Nanobody edits against a PRC-barrel domain-containing protein from Streptosporangiaceae

Target sequence: MLPGRVLDVSALIDIAVAKTEYSRSIAAMCLFRGGGICIPATGLAAVLSISPISTQVELFELVTTPGVKIDDFTHGKVGEIAEILDGSRDITAGHVVWCARSTKWPILTDRGGELVQYDQHITIDPLP

Starting nanobody, numbered sequentially along the chain: QVQLQESGGGLVQAGGSLRLSCAASGHGFSLLVMGWFRQAPGKEREFVGAILWIDGGTSYADSVKDRFTISRDNAKNTVYLEMNNLKPEDTAVYYCAAIVTVRSGAYREEEYDYWGQGTQVTVSS

Backbone model:
């Protein structure tokens, strides 16, 4: 199976501002080996909304890289994401878990303990 | 600002071995991939192999598979190319290159951000 990752908001920030080297290194590994990167659009929007222009430029360069795909928040997913959330209002958590189910890829995140509460079968790749 | 310096090139007889080194130096960078390319006289520069910095995973061109080995020393920011069972057709200038931004792959020279000056390898019959 080709390696892939779903990027949570914390991984997007890590890549864009180089908080650590980890998220960039994992992304490079996935793309080097012919796998892919999935970015939930809701998480991307959340990060962009609080980011300075320099960070927004870095995120734009990431999302335009071949092998990196933005997963749109479409009408067809709304019911499943609402079911995942089960009363939570954390839309970015629901969307990232949905992407992990769909791709079967690990989620690169600093909140794995929280995310597994939504679905115990997802795989977490924790940020250091 | 990454500077790459190759070393270890020279003249070697067919069937022999040679080890190239490439040290990366500079400020404000994270190595993601280090690669080796070569350019024979009158030919286009071609991919030889690459190594992922995070876990040491490697990939090689078919023409050098099983004869060349890439390794790294994280502490020295140095990549190595061990070339065994050398053939006259391996004669080329060998270039070290580095990827420091997220790219779609590592097989094409346009994916690499920084390049060394090259080191000559000549394999005599």
């Amino acid at each position: 199976m080709l390696p892939g990752r779903v990027l949570d908001v914390s991984a997007l920030i890590d890549i864009a501002v180089a908080k650590t080297e980890y998220s960039r290194s994992i992304a490079a590994m996935c793309l080097f080996r012919g796998g892919g990167i999935c970015i939930p659009a809701t998480g991307l929007a959340a990060v962009l909304s609080i980011s300075p222009i320099s960070t927004q430029v870095e995120l734009f360069e990431l999302v335009t890289t071949p092998g990196v795909k933005i997963d749109d928040f479409t009408h067809g997913k709304v019911g499943e994401i609402a079911e995942i959330l089960d009363g939570s209002r954390d839309i970015t958590a629901g969307h990232v878990v949905w992407c992990a189910r769909s791709t079967k890829w690990p989620i690169l995140t600093d909140r794995g303990g929280e995310l597994v509460q939504y679905d115990q079968h997802i795989t977490i790749d924790p940020l250091p | 600002q990454v500077q790459l310096q190759e070393s270890g090139g020279g003249l070697v007889q067919a069937g022999g071995s040679l080890r190239l080194s490439c040290a990366a130096s500079g400020h404000g960078f994270s190595l993601l991939v280090m690669g080796w390319f070569r350019q024979a006289p009158g030919k286009e520069r071609e991919f030889v192999g690459a190594i992922l910095w995070i876990d040491g995973g490697t990939s090689y061109a078919d023409s050098v598979k099983d004869r060349f080995t890439i390794s790294r020393d994280n502490a020295k920011n140095t990549v190595y190319l061990e070339m065994n069972n050398l053939k006259p057709e391996d004669t080329a200038v060998y270039y070290c290159a580095a990827i420091v931004t997220v790219r779609s792959g590592a097989y094409r020279e346009e994916e690499y951000d920084y390049w060394g000056q090259g080191t000559q390898v000549t394999v005599s019959s």

All structures here were predicted, and every binding outcome was computed from those models rather than measured.

The first candidate changed the nanobody's isoleucine 54 to leucine and serine 104 to glutamate, and the pair was predicted to be severely damaging. In the starting design, Ile54 in CDR2 had rested against the target's helical Ser25 and Ile26, while Ser104 in CDR3 had met Pro66 in a target loop. The variant could not be placed reliably on the target. A differently branched side chain or a new charge beside the proline might have disturbed the fit, but the two effects could not be separated. The starting design remained the parent sequence.

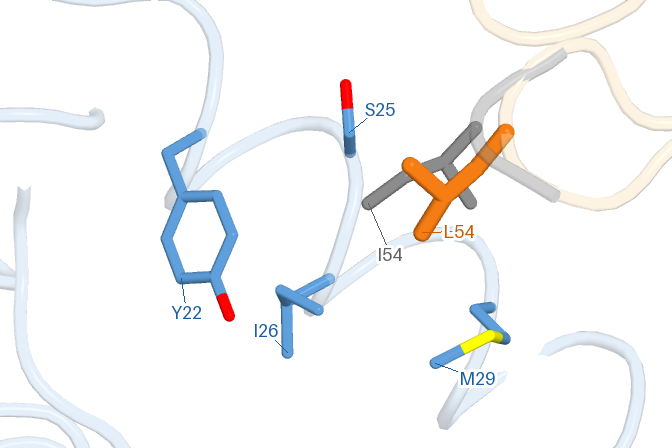
Isoleucine 54 to leucine near target Ser25 and Ile26, with the old side chain in gray, the new one in orange and target residues in blue. In every panel, a dashed line is a polar contact in that particular model; the text counts only contacts that most of the models share.

Glycine 28 to threonine, in CDR1, was predicted to be harmless, with essentially no change in binding. Neither residue made a consistent contact with the target. Nearby, the binder's Ser30 gained a backbone hydrogen bond to target Arg24 and lost its contact with Glu21, an exchange that apparently brought no net benefit. The edit was not kept.

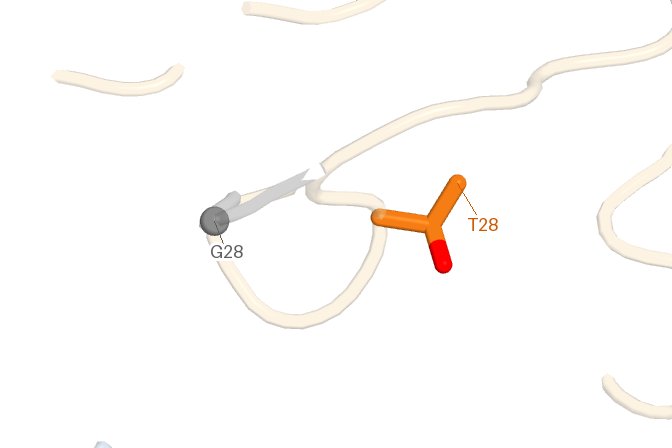
Glycine 28 to threonine, with the old binder laid onto the new pose and no target residue close enough to draw.

The next candidate combined leucine 32 to serine, isoleucine 54 to histidine and serine 104 to phenylalanine. Computed binding went down sharply. The binder's Leu32, in CDR1, had lain across target Arg24, Ser25 and Ala28, and the other two positions had contacted Ser25, Ile26 and Pro66. No dependable binding arrangement emerged for the variant. It made two greasy contact residues polar and put a large ring where a small side chain had been, so any of the edits could have contributed. All were dropped.

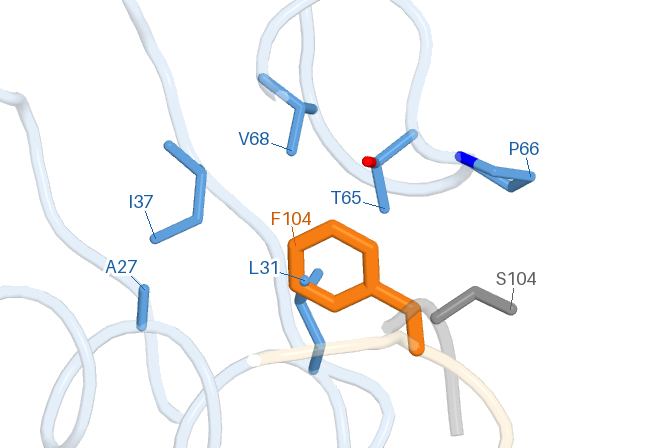
Serine 104 to phenylalanine, laid onto the earlier design's pose near target Leu31, Thr65 and Pro66.

On its own, leucine 32 to histidine was predicted to be very harmful. Leucine's contacts with target Arg24, Ser25 and Ala28 gave way to a complex too uncertain to interpret. Alanine and the carbon stem of arginine offer a nonpolar surface, which a flat, polar ring probably covers less well than leucine does. The parent sequence stayed as it was.

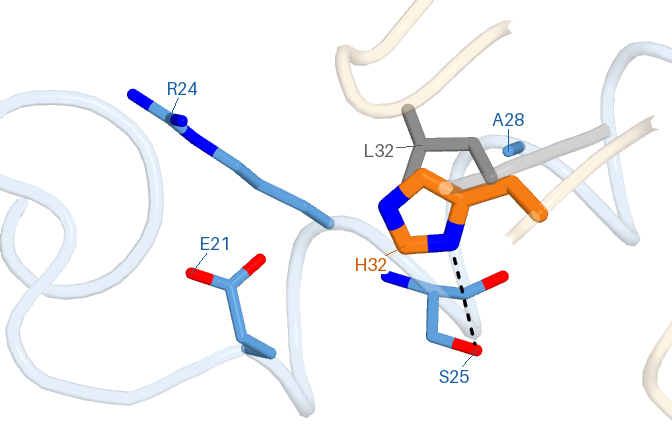
Leucine 32 to histidine beside target Glu21, Arg24, Ser25 and Ala28.

With phenylalanine 29 to arginine and valine 102 to isoleucine, the nanobody was expected to be a stronger binder. In CDR3, Val102 had touched target Arg24, Ala27 and Leu62. The longer isoleucine kept Arg24 and Leu62 and reached Ile15 while losing Ala27, which suggested room for more hydrocarbon there. In CDR1, Phe29 had made no lasting contact, whereas Arg29 lay against target Arg24 despite their shared positive charge. The backbone hydrogen bond from binder Ser30 to Arg24 also appeared. Neither edit could be credited alone, and both entered the parent sequence.

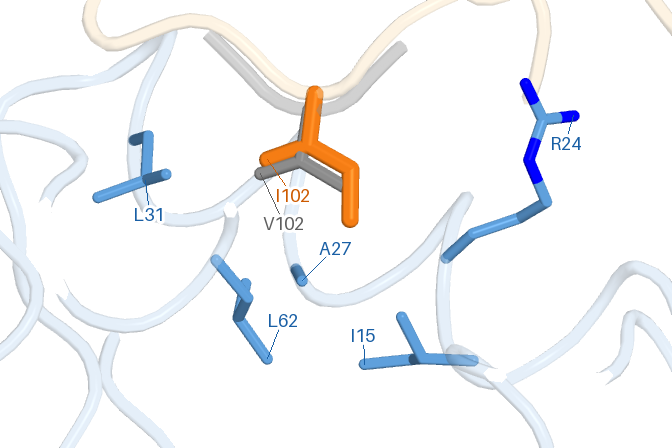
Valine 102 to isoleucine among target Ile15, Arg24, Ala27 and Leu62.

Valine 33 to isoleucine, in CDR1, was predicted to be highly advantageous. Both residues sat against the target's Phe32, so a new partner did not explain the size of the gain. The extra carbon may have covered the aromatic ring more snugly while preserving valine's branching near the backbone. Ile33 was carried forward.

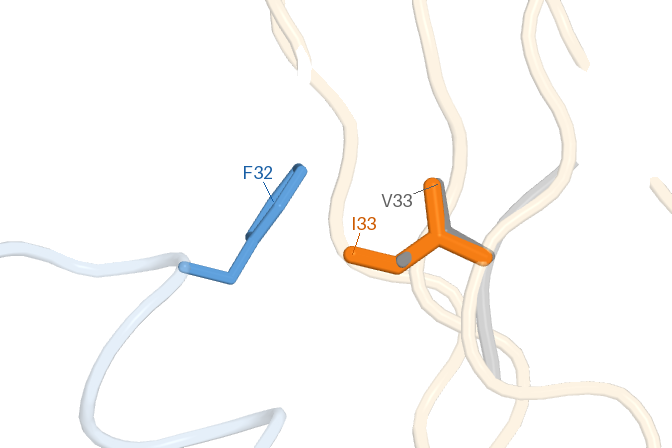
Valine 33 to isoleucine next to target Phe32.

Computed binding went up again with threonine 101 to arginine. This CDR3 threonine had only grazed target Arg24, but arginine formed salt bridges with Glu58 and Glu61 on a target helix. A long, positive side chain plausibly suited an acidic patch that threonine was too short to reach. Arg101 joined the parent sequence.

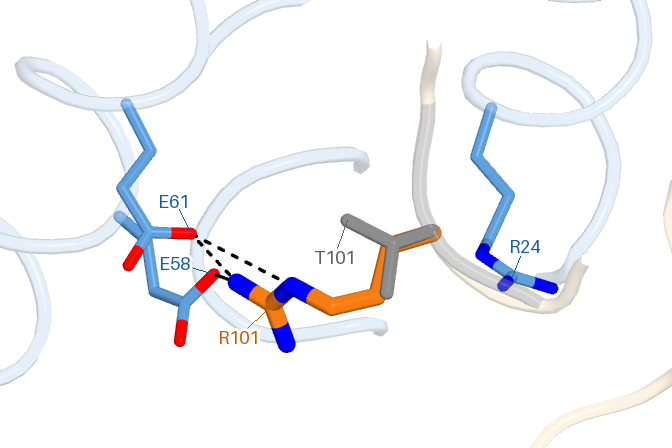
Threonine 101 to arginine with target Arg24, Glu58 and Glu61.

Arginine 101 to lysine was then predicted to be tolerated, leaving binding about level. The lysine showed neither salt bridge and made only marginal contact with target Arg24, so the contacts did not account for the result. Positive charge near the glutamates may have been enough without a fixed pairing. The parent sequence retained arginine.

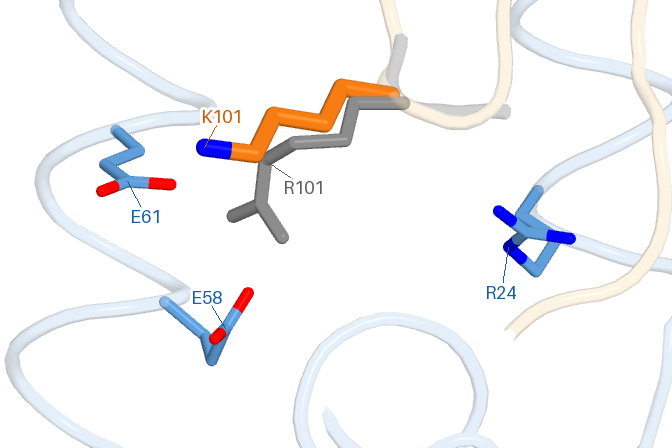
Arginine 101 to lysine with target Arg24, Glu58 and Glu61.

A candidate carrying arginine 29 to tyrosine, leucine 52 to phenylalanine and glycine 57 to glutamine was expected to be a much weaker binder. In the parent sequence, Arg29 had leaned on target Arg24. In CDR2, Leu52 had nestled against target Met29, Phe32 and Arg33, and Gly57 had skimmed the latter two. The variant had no trustworthy docked position. Added bulk in CDR2 could have crowded the helix, though this combination could not show which edit mattered. None was kept.

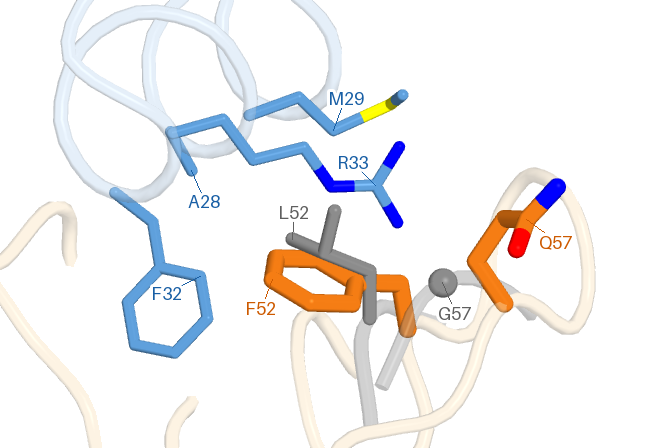
Leucine 52 to phenylalanine and glycine 57 to glutamine near target Ala28, Met29, Phe32 and Arg33.

Leucine 52 to phenylalanine was also tried alone, and computed binding fell steeply. The model again failed to settle on a complex, so this edit was enough to cause such a loss without the other two. Because both side chains are hydrophobic, the likely problem was shape: the space beside target Met29, Phe32 and Arg33 seemed to fit leucine but not a larger, rigid ring. Leu52 stayed.

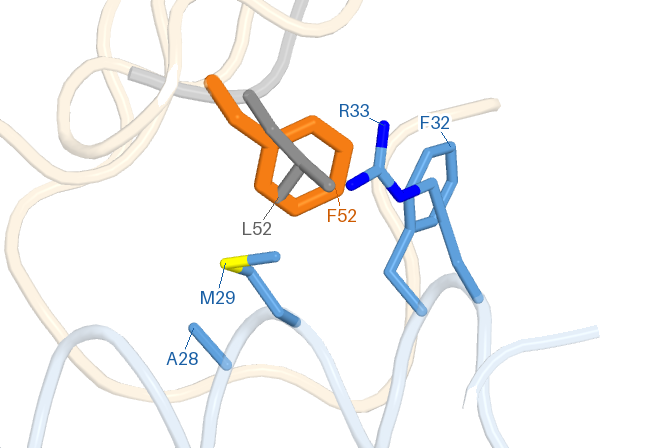
Leucine 52 to phenylalanine beside target Ala28, Met29, Phe32 and Arg33.

Together, leucine 32 to threonine, glycine 57 to valine and threonine 58 to arginine were predicted to be strongly damaging. Binder Leu32 had covered target Arg24, Ser25 and Ala28, while Gly57 and Thr58 had just brushed target Phe32. The new contacts could not be read with any certainty. A shorter, more polar residue at 32 may have lost coverage, and the CDR2 edits added bulk and a positive charge in the neighborhood of target Arg33. The cause stayed unresolved, and the candidate was set aside.

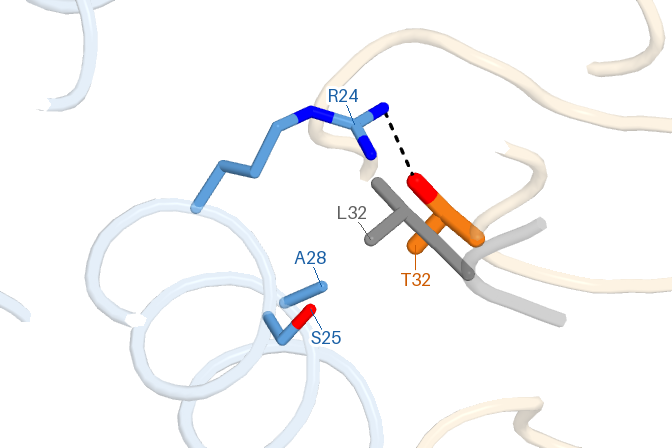
Leucine 32 to threonine beside target Arg24, Ser25 and Ala28.

The single edit leucine 32 to aspartate gave what was expected to be a far weaker binder, with no reliable placement on the target. Aspartate might seem a natural partner for target Arg24, but leucine had also covered Ser25 and Ala28. As with histidine, losing hydrophobic coverage was a plausible cause, here with the added cost of shielding a charge from water. Leucine was retained.

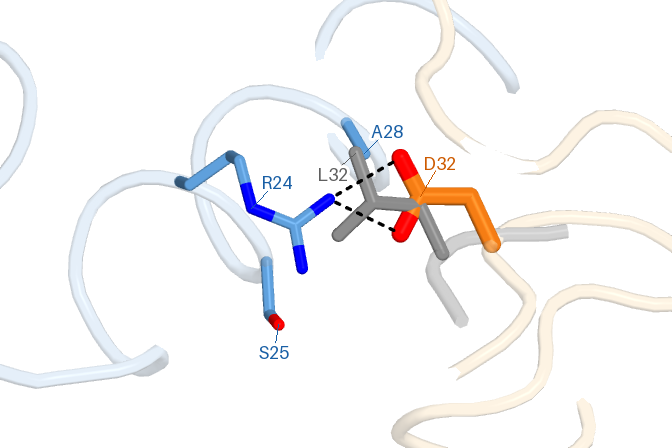
Leucine 32 to aspartate beside target Arg24, Ser25 and Ala28.

For isoleucine 33 to proline, computed binding dropped a long way. Isoleucine had pressed against target Phe32, and the proline variant yielded no credible complex. Proline has less reach, restricts the backbone and lacks an amide hydrogen, so it could have both weakened that contact and distorted the end of CDR1. The parent sequence kept Ile33.

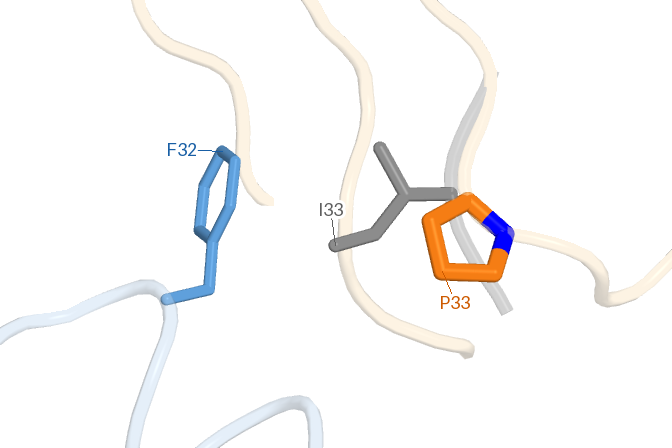
Isoleucine 33 to proline, laid onto the earlier design's pose next to target Phe32.

Arginine 101 to valine was predicted to be harmful. The salt bridges to target Glu58 and Glu61 disappeared, valine made only glancing contact with Arg24, and the neighboring binder residue Ile102 lost Leu62. Since lysine had held level without those bridges, the series pointed to length and positive charge as the useful features, both missing from valine and threonine. Arginine stayed.

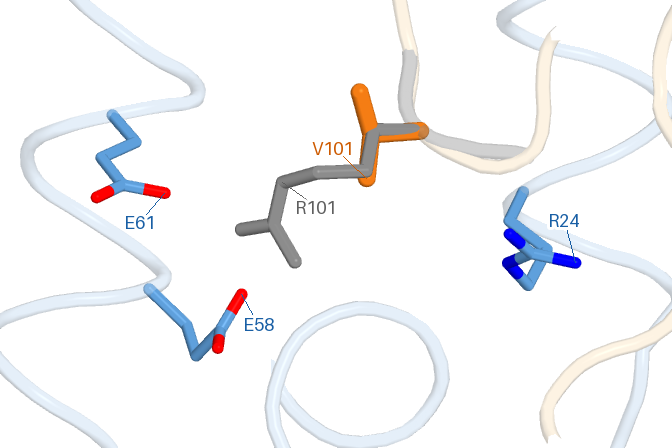
Arginine 101 to valine with target Arg24, Glu58 and Glu61.

Another candidate joined arginine 29 to asparagine, leucine 32 to glutamine and glycine 57 to aspartate, and computed binding went down heavily. Asn29 touched target Glu21 in place of Arg24. Gln32 still met Arg24 and Ala28 and hydrogen bonded to Glu21 and Ser25. Asp57 turned glycine's faint contact with target Phe32 and Arg33 into a closer one, including a salt bridge to the arginine. Elsewhere, binder Leu52 gained Ala28 and Ile102 gained Ala27, but Ser30 lost its backbone bond to Arg24, Ala50 lost Phe32 and Ile54 lost Ile26. The new polar bonds may not have repaid the cost of leaving water, although no single edit could be blamed. The parent sequence was unchanged.

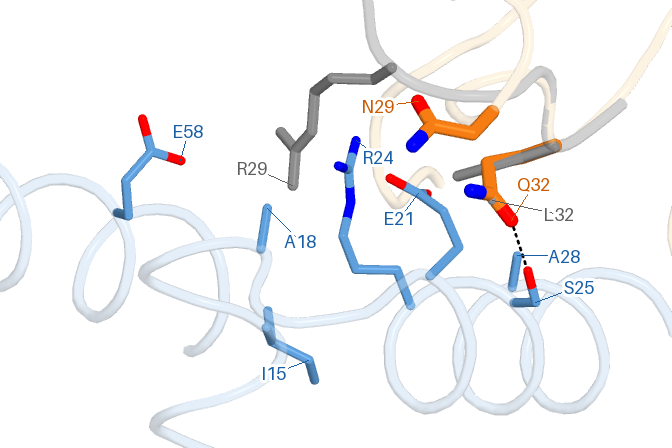
Leucine 32 to glutamine and arginine 29 to asparagine near target Glu21, Arg24, Ser25 and Ala28.

Leucine 31 to isoleucine, glycine 105 to leucine and alanine 106 to tyrosine were predicted to be helpful as a set. Binder position 31, in CDR1, had no regular target contact before or after. In CDR3, Leu105 reached target Pro66 where glycine had made no steady contact, and Tyr106 took over alanine's contact with target Phe32. Binder Leu52, Ile54 and Ile102 picked up Ala28, Met29 and Ala27, respectively, while Ser30 lost Glu21, Ala50 lost Phe32 and Ile54 lost Ile26. Better coverage of the proline and phenylalanine rings was a reasonable explanation, though the edits were never separated. All three were kept.

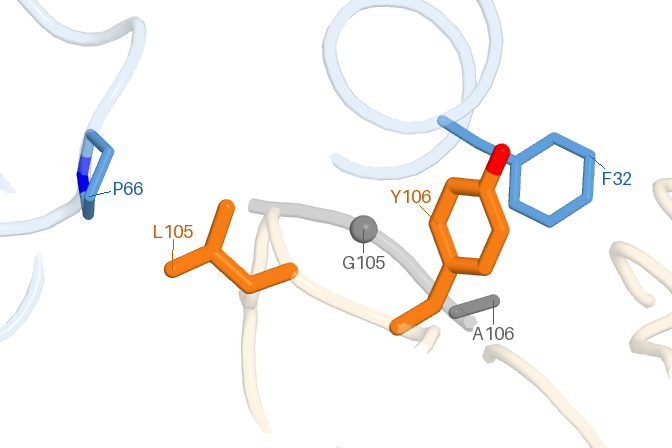
Alanine 106 to tyrosine and glycine 105 to leucine with target Phe32 and Pro66.

That candidate was the best overall and was expected to be a much stronger binder than the start, with a confidently modelled interface. It carried Arg29, Ile31, Ile33, Arg101, Ile102, Leu105 and Tyr106.

Final sequence: QVQLQESGGGLVQAGGSLRLSCAASGHGRSILIMGWFRQAPGKEREFVGAILWIDGGTSYADSVKDRFTISRDNAKNTVYLEMNNLKPEDTAVYYCAAIVRIRSLYYREEEYDYWGQGTQVTVSS

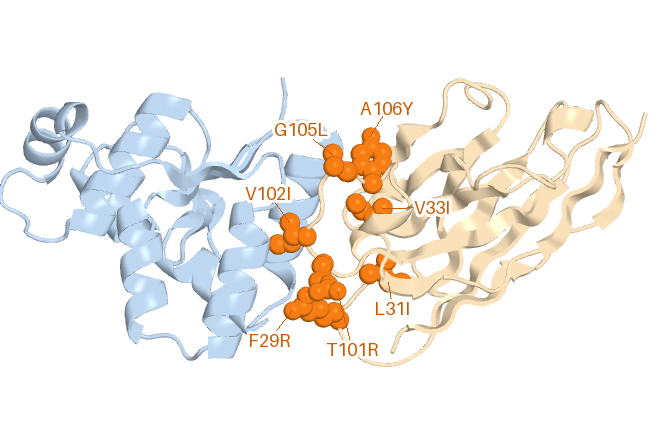
The whole final complex, with the target in pale blue, the binder in pale orange and side chains that differ from the start as orange spheres.

Against this target, the predictions favored well-fitted hydrophobic side chains along the helix running through Arg24 to Arg33. On the binder, that meant leucine at 32 over target Arg24, Ser25 and Ala28, isoleucine at 33 against target Phe32, and leucine at 52 beside Ala28, Met29 and Phe32. Binder Ile54 was retained on the same helix, and Ile102, Leu105 and Tyr106 extended the coverage, though none was tested alone.

Around that core, the models favored a long, positive residue at binder position 101, near target Glu58 and Glu61. The final model also paired binder Arg29 with Glu58 and Asp55 with Arg33, and held backbone hydrogen bonds from binder Ser30 and Val100 to Arg24 and from Ser104 to the backbone of Pro66. The predictions argued against polar or charged replacements at binder position 32, proline at 33, phenylalanine at 52 and a short, neutral residue at 101. Replacements at 54, 57, 58 and 104 appeared only in combinations predicted to be damaging, so their individual effects remained unknown.